User: What surface does this nanobody cover on its target, a glyoxalase/bleomycin resistance protein/dioxygenase from Neptuniibacter?

Target: MDFEFYAQRVFVTGFTEAVEFYSKVFSREPEFSDQSLGWAEFNLGGAKLALERLDADSDEVKELVGRFVGISLQVEDVSQSYRELVEQGVKFTGEPEKQVWGGTLAHFSDPEGNVISLFSM

Starting nanobody: QVQLQESGGGLVQSGGSLRLSCAASRNDARILVAGWYRQAPGNQRELVASIGLFGGKYYVDSVKGRFTISRDIAENTVYLQMNSLNPEDTAVYYCKGLVDYDGKKSFYWGKGTQVTVSS

A model of the two together, with the target as the first chain:
């Protein structure tokens, strides 16, 4: 049995706004995007983050939107990235925190409350 | 060459049902994300419903409760079950999909299938 990583899914109900937000944060356009189909893929160095639209009336919204996604994105300097993203209006759950293993960690939220982590060594 | 092909259109009386199918022309061309669109004469083509890679569904308000999008992964086919049809549903229905063929992903349209609902 062979496994290959395809994508981390991030669920949203406001698809256009989500594509704009993540394009700004990642400083790149999605590799694939279709507004009417509600699907976009961002290539993040060999791994993919996918935006998937849910109907706002769906029962799944409570479970899937506004959650801690559980991915960590490495940047060169989290403190610098924090300052730049805050200037762009990106909400963080707190200031960057130095960790006992020597790195620095911060978490940001998209407009619907999905949380993604940044870290640097 | 990869093409999407719609089938199942036709003439039906108001209140009736039709089931549309969309399949790729090649067995090794995998439909990942798909949607059904329709275009009545003189109008722009509009989304009706979409289905994601993992089965998430979306419907426009005008068809909620009447239309159901689904897929059969094994048959590589996407369906639109249309119930409680009325004359305003008369249009050419198109399938659009993100298709993976030979490691390359691209968007494709079908050629359309006519649905005519008589009063």
């Amino acid at each position: 049995m062979d496994f290959e990583f395809y994508a981390q899914r991030v669920f949203v109900t406001g698809f256009t706004e989500a594509v704009e937000f993540y394009s700004k944060v990642f400083s790149r356009e999605p590799e694939f995007s279709d507004q009417s189909l509600g699907w976009a893929e961002f290539n993040l160095g060999g791994a993919k983050l996918a935006l998937e639209r849910l109907d706002a009336d769906s029962d799944e919204v409570k479970e899937l939107v506004g959650r801690f996604v559980g991915i960590s994105l490495q940047v060169e300097d989290v403190s610098q990235s924090y300052r730049e993203l805050v200037e762009q209006g990106v909400k963080f759950t707190g200031e960057p925190e130095k960790q006992v293993w020597g790195g620095t960690l911060a978490h940001f939220s998209d407009p619907e409350g999905n949380v993604i982590s940044l870290f640097s060594m | 060459q990869v093409q999407l092909q719609e089938s199942g259109g036709g003439l039906v009386q108001s209140g009736g049902s039709l089931r549309l199918s969309c399949a790729a022309s090649r067995n090794d061309a995998r439909i990942l994300v798909a949607g059904w669109y329709r275009q009545a004469p003189g109008n722009q083509r509009e989304l009706v419903a979409s289905i994601g890679l993992f089965g998430g569904k979306y419907y426009v308000d005008s068809v909620k409760g009447r239309f159901t999008i689904s897929r059969d992964i094994a048959e590589n086919t996407v369906y639109l079950q249309m119930n409680s049809l009325n004359p305003e549903d008369t249009a050419v229905y198109y399938c659009k999909g993100l298709v993976d063929y030979d490691g390359k992903k691209s968007f494709y349209w079908g050629k359309g299938t006519q649905v005519t609902v008589s009063s």

Advisor: It covers several strands and a short helix. The target's helical S36 and L37 sit beside its aromatic F32 and W39, with charged residues such as D34, E41, R53 and D55 around them. Numbering is sequential along each chain, not an antibody scheme. All structures and outcomes here are computed, not measured. Each variant is compared with the reference, the best design so far.

User: How does the nanobody fare with L32→S in CDR1 and S50→N in CDR2?

Advisor: It ranks worse, with no reliable pose. Binder L32 only grazes target Y6, whereas S50 lies against target L37 and hydrogen-bonds to R53. Asparagine may fit that space poorly, but the two effects cannot be separated.

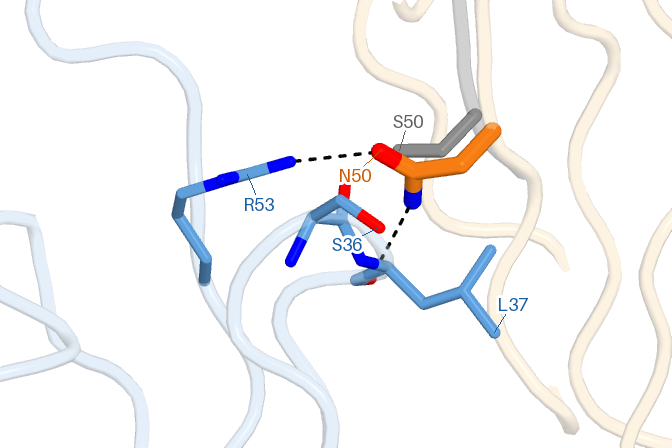
Binder S50→N near target S36, L37 and R53, with the old side chain gray, the new one orange and target residues blue. Each close-up shows one of several predicted models, with close polar atoms joined by dashes; only those that persist from model to model count as bonds in the text.

User: What about G56→T in CDR2?

Advisor: This variant ranks better and becomes the reference. Glycine hardly reaches target E52, while threonine rests against it and forms a hydrogen bond. A hydroxyl suits a carboxylate, which probably explains the gain.

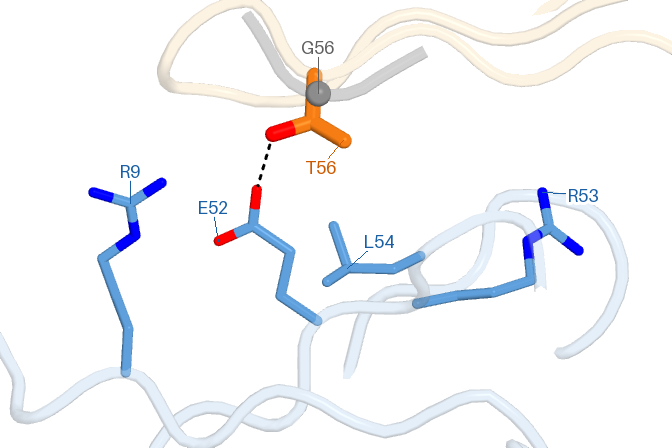
Binder G56→T near target R9, E52, R53 and L54.

User: And G35→L in CDR1 with S50→A?

Advisor: The pair scores far below the reference and has no dependable pose. Alanine lacks the hydroxyl for bonding to target R53, and leucine adds bulk where glycine just brushes target L37. Either could be responsible.

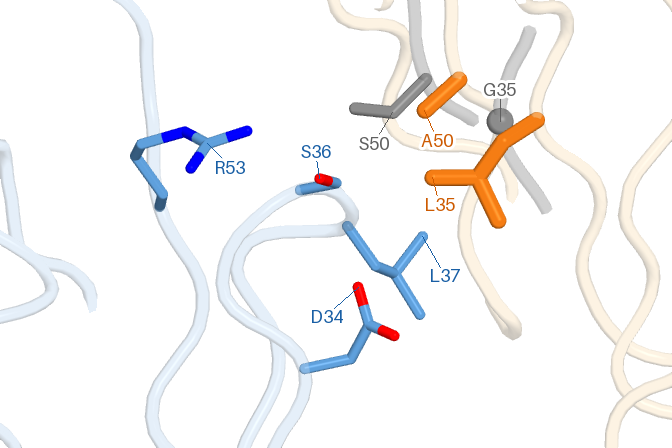
Binder S50→A and G35→L near target S36, L37 and R53.

User: What does Y58→W do in CDR2?

Advisor: Predicted binding is far weaker, and the pose is uncertain. Binder Y58 lies against target R53 and D55. Tryptophan is also aromatic, but its double ring may be too wide here.

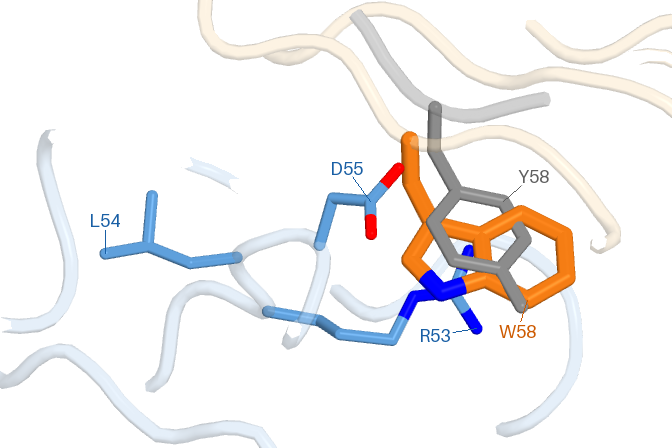
Binder Y58→W near target R53, L54 and D55.

User: And Y58→N with F107→Y in CDR3?

Advisor: That ranks far lower. Binder N58 hydrogen-bonds to the backbone of target D55 but no longer covers R53. The bond from binder S50 to target R53 also goes, as does the salt bridge from binder K64 to target D55. Binder Y107 keeps phenylalanine's contacts with target D34 and L37.

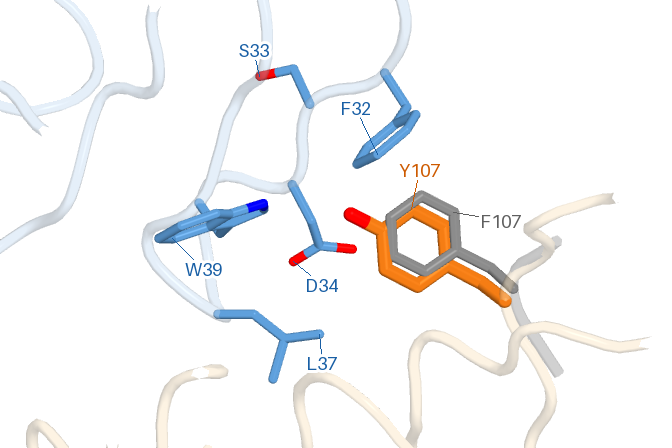
Binder F107→Y near target S33, D34 and L37.

User: How about F54→R in CDR2?

Advisor: It ranks lower. Phenylalanine sits against target R9 and W39, while arginine instead reaches target F11 and L64 and forms a salt bridge with E60. Binder V33 also loses target L37. The new contacts apparently fail to replace the ring's packing.

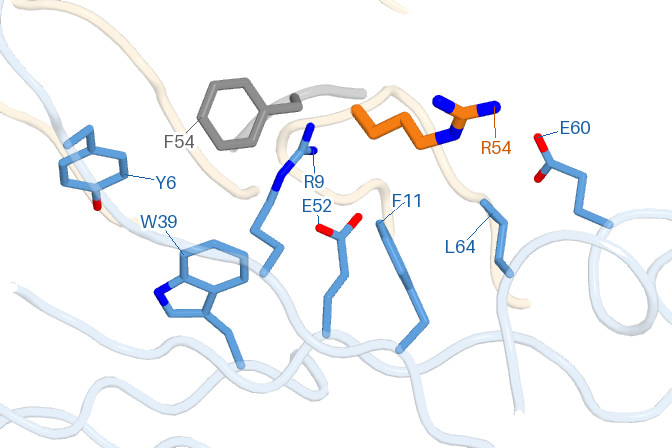
Binder F54→R near target R9, F11, W39, E60 and L64.

User: What if F107→Y is paired with Y58→H?

Advisor: The variant scores below the reference. Histidine retains target R53 and D55 and hydrogen-bonds to D55, but binder K64 loses its salt bridge there. The drop is smaller than with asparagine in the same pairing, suggesting that a single ring at binder 58 helps. The effect of F107→Y alone remains unknown.

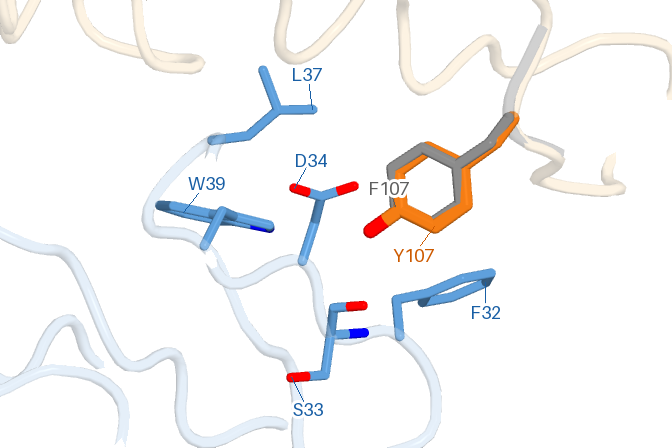
Binder F107→Y beside target S33, D34 and L37.

User: What happens with V33→A in CDR1?

Advisor: It ranks far worse, without a trustworthy pose. Valine touches both target L37 and W39, so removing two methyl groups probably leaves a gap in this hydrophobic patch.

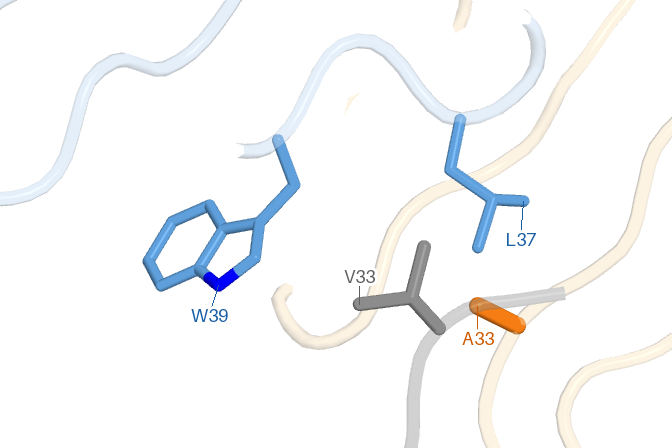
Binder V33→A near target L37 and W39.

User: And V33→Y with L53→I in CDR2?

Advisor: Predicted binding is weaker. Tyrosine keeps target L37 and W39 and bonds to the L37 backbone, while isoleucine keeps target Y6 and W39. However, binder S50 loses its bond to target R53, and binder K105 its salt bridge to target E41. The larger ring may shift the interface, though neither substitution is isolated.

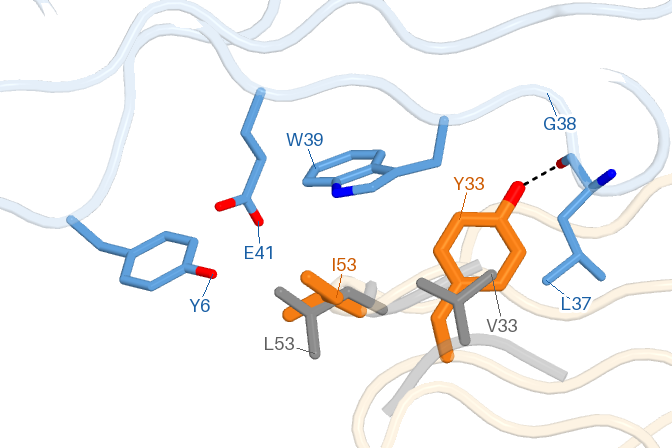
Binder V33→Y and L53→I near target Y6, L37 and W39.

User: What about L53→P alone?

Advisor: It scores above the reference and replaces it, keeping T56. Leucine touches target Y6 and W39, proline only W39, so the contacts do not explain the gain. Proline may stiffen CDR2 in a useful shape.

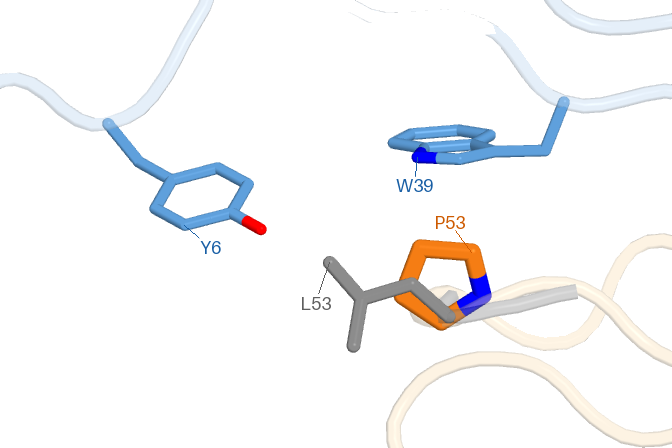
Binder L53→P near target Y6 and W39.

User: Does K104→E in CDR3 matter?

Advisor: It ranks about the same, so the reference stays. Neither side chain makes lasting contact with the target, which is probably why the charge reversal is tolerated.

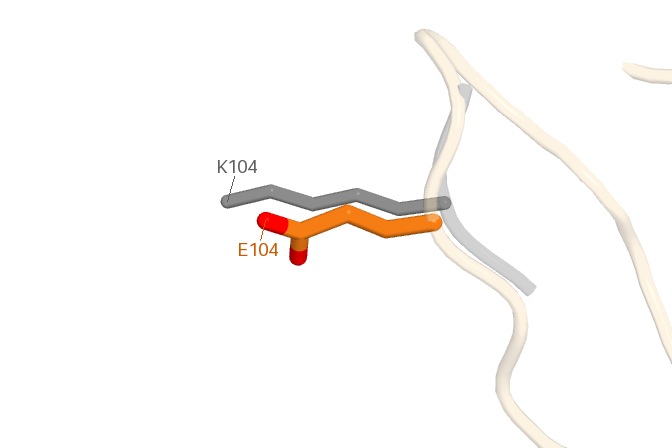
Binder K104→E, with no target residue close enough to be drawn.

User: And S50→Y with K105→D in CDR3?

Advisor: This ranks far lower, with no convincing pose. Binder K105 hydrogen-bonds to target Y6, lies along F32 and pairs with E41, despite nearby target K48. Aspartate could repel E41, and tyrosine could crowd the small serine's site.

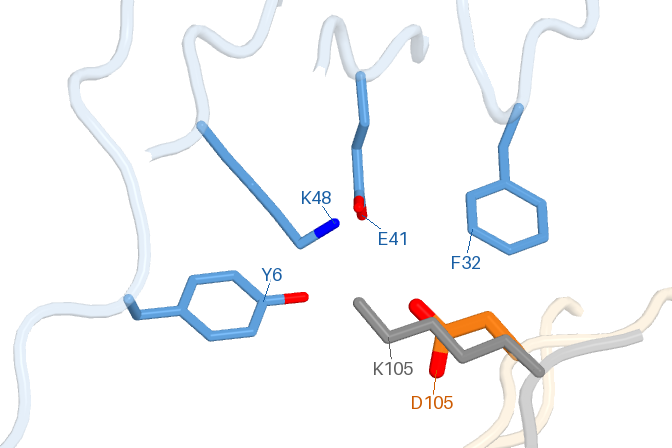
Binder K105→D, laid onto the reference pose, near target Y6, F32, E41 and K48.

User: How does F54→M fare?

Advisor: It ranks worse. In this reference, phenylalanine contacts target Y6 and R9, while methionine keeps only R9. A flexible chain seems to cover this surface less well than a flat ring.

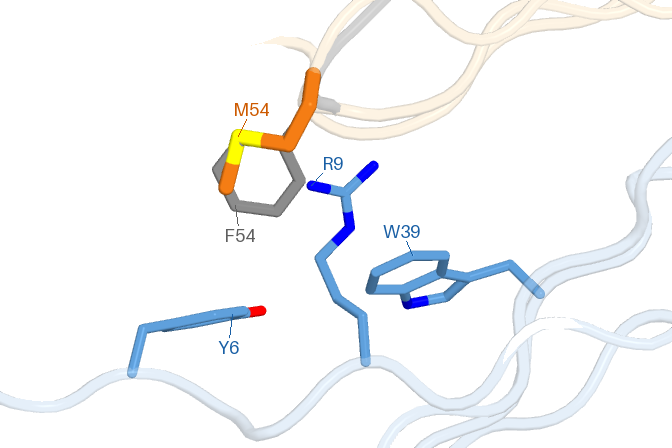
Binder F54→M near target Y6, R9 and W39.

User: What about V33→R with P53→I?

Advisor: Predicted binding is much weaker, and no clear pose emerges. Both original residues touch target W39. Arginine brings length and charge to a hydrophobic site, and isoleucine removes proline's rigidity, so both may contribute.

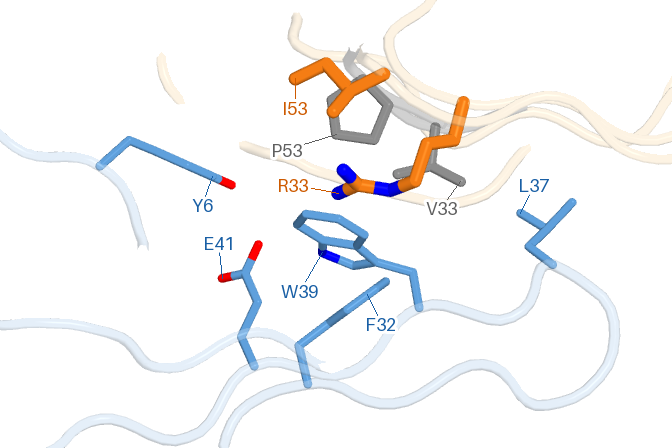
Binder V33→R and P53→I near target Y6, L37 and W39.

User: And G52→S in CDR2 with S106→A in CDR3?

Advisor: The pair ranks higher and joins T56 and P53 in the new reference. Neither position had a stable target contact. Now binder S52 nestles against target W39 and E52 and hydrogen-bonds to E52, while binder A106 skims target F32. Serine looks the likelier contributor, but neither is tested alone.

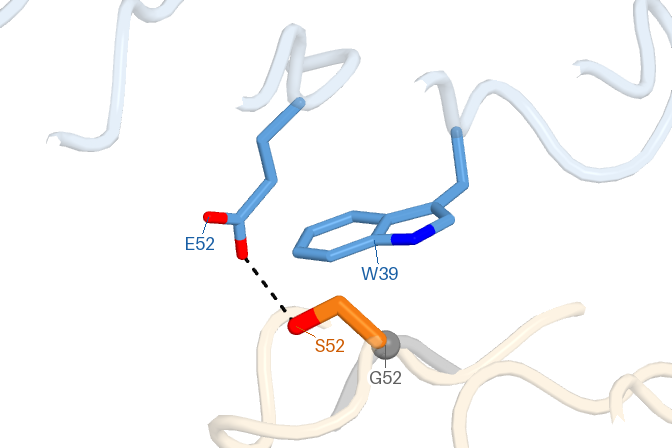
Binder G52→S near target W39 and E52.

User: What does V33→G with S52→D do?

Advisor: It scores far below the reference, and its pose is unresolved. Glycine removes the side chain that meets target L37 and W39, while aspartate puts a negative charge beside target E52. Either is a plausible cause.

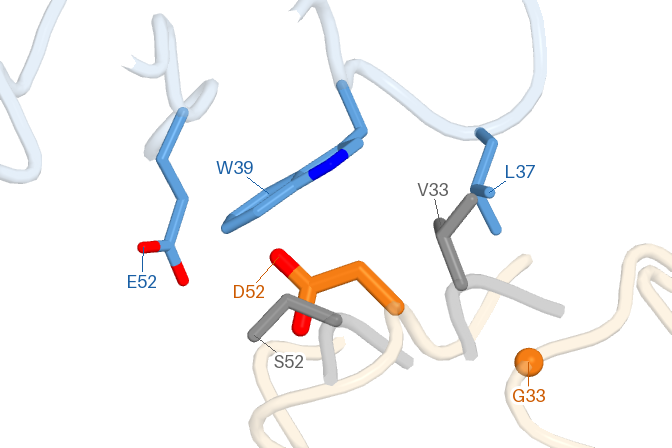
Binder S52→D and V33→G near target L37, W39 and E52.

User: How about L98→H in CDR3?

Advisor: That ranks lower. Histidine still meets target F32, but binder F107 loses contact with target S33. The more polar ring may suit F32 less than leucine does.

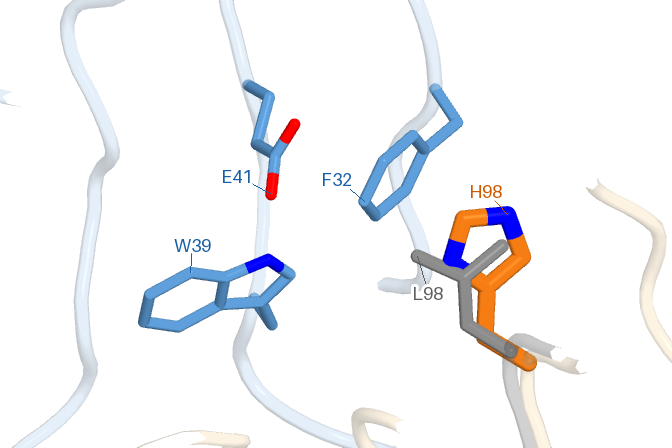
Binder L98→H near target F32, W39 and E41.

User: And F54→K with K105→L?

Advisor: The variant ranks far worse and lacks a credible pose. Lysine removes the ring lying against target Y6, R9 and W39, and may repel R9. Leucine cannot bond to target Y6 or pair with E41. Their separate costs are unknown.

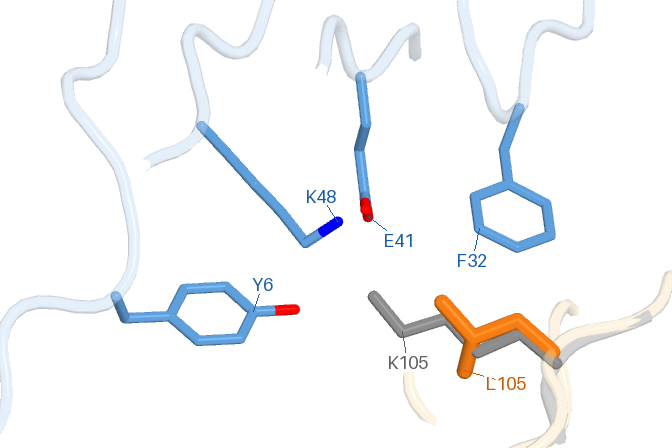
Binder K105→L, laid onto the reference pose, near target Y6, F32, E41 and K48.

User: Which design is best overall?

Advisor: The one carrying G52→S, L53→P, G56→T and S106→A. It ranks far better than the start, and its predicted interface is confident.

Final nanobody: QVQLQESGGGLVQSGGSLRLSCAASRNDARILVAGWYRQAPGNQRELVASISPFGTKYYVDSVKGRFTISRDIAENTVYLQMNSLNPEDTAVYYCKGLVDYDGKKAFYWGKGTQVTVSS

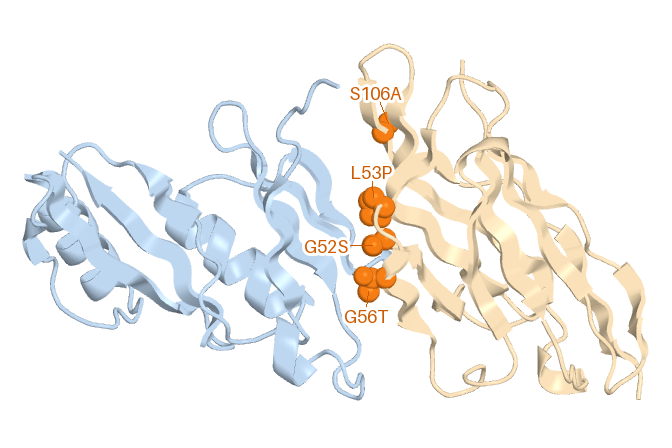
The final complex, with the target pale blue, the binder pale orange and side chains that differ from the start as orange spheres.

User: What does this target want from a binder?

Advisor: The predictions favor a close hydrophobic fit ringed by polar partners. On the binder, that means compact V33 against target L37 and W39, proline at 53 beside W39, aromatic F54 across target Y6, R9 and W39, and L98 on target F32. Small hydroxyl side chains suit binder 52 and 56, facing target E52, and binder 50, facing target R53. A tyrosine at binder 58 covers target R53 and D55, and a lysine at binder 105 pairs with target E41.

Binder Y37 and L47 on target S36, F107 on target L37, and the salt bridges from binder K64 and K96 to target D55 and D34 complete the interface, though none is tested alone.

The predictions argue against shrinking binder 33 or replacing the rings at binder 54 and 58. Less certainly, since these substitutions come in pairs, they disfavor bulk at binder 33, 35 or 50 and acids at binder 52 or 105. A new hydrogen bond or salt bridge appears not to be worth the loss of existing contacts.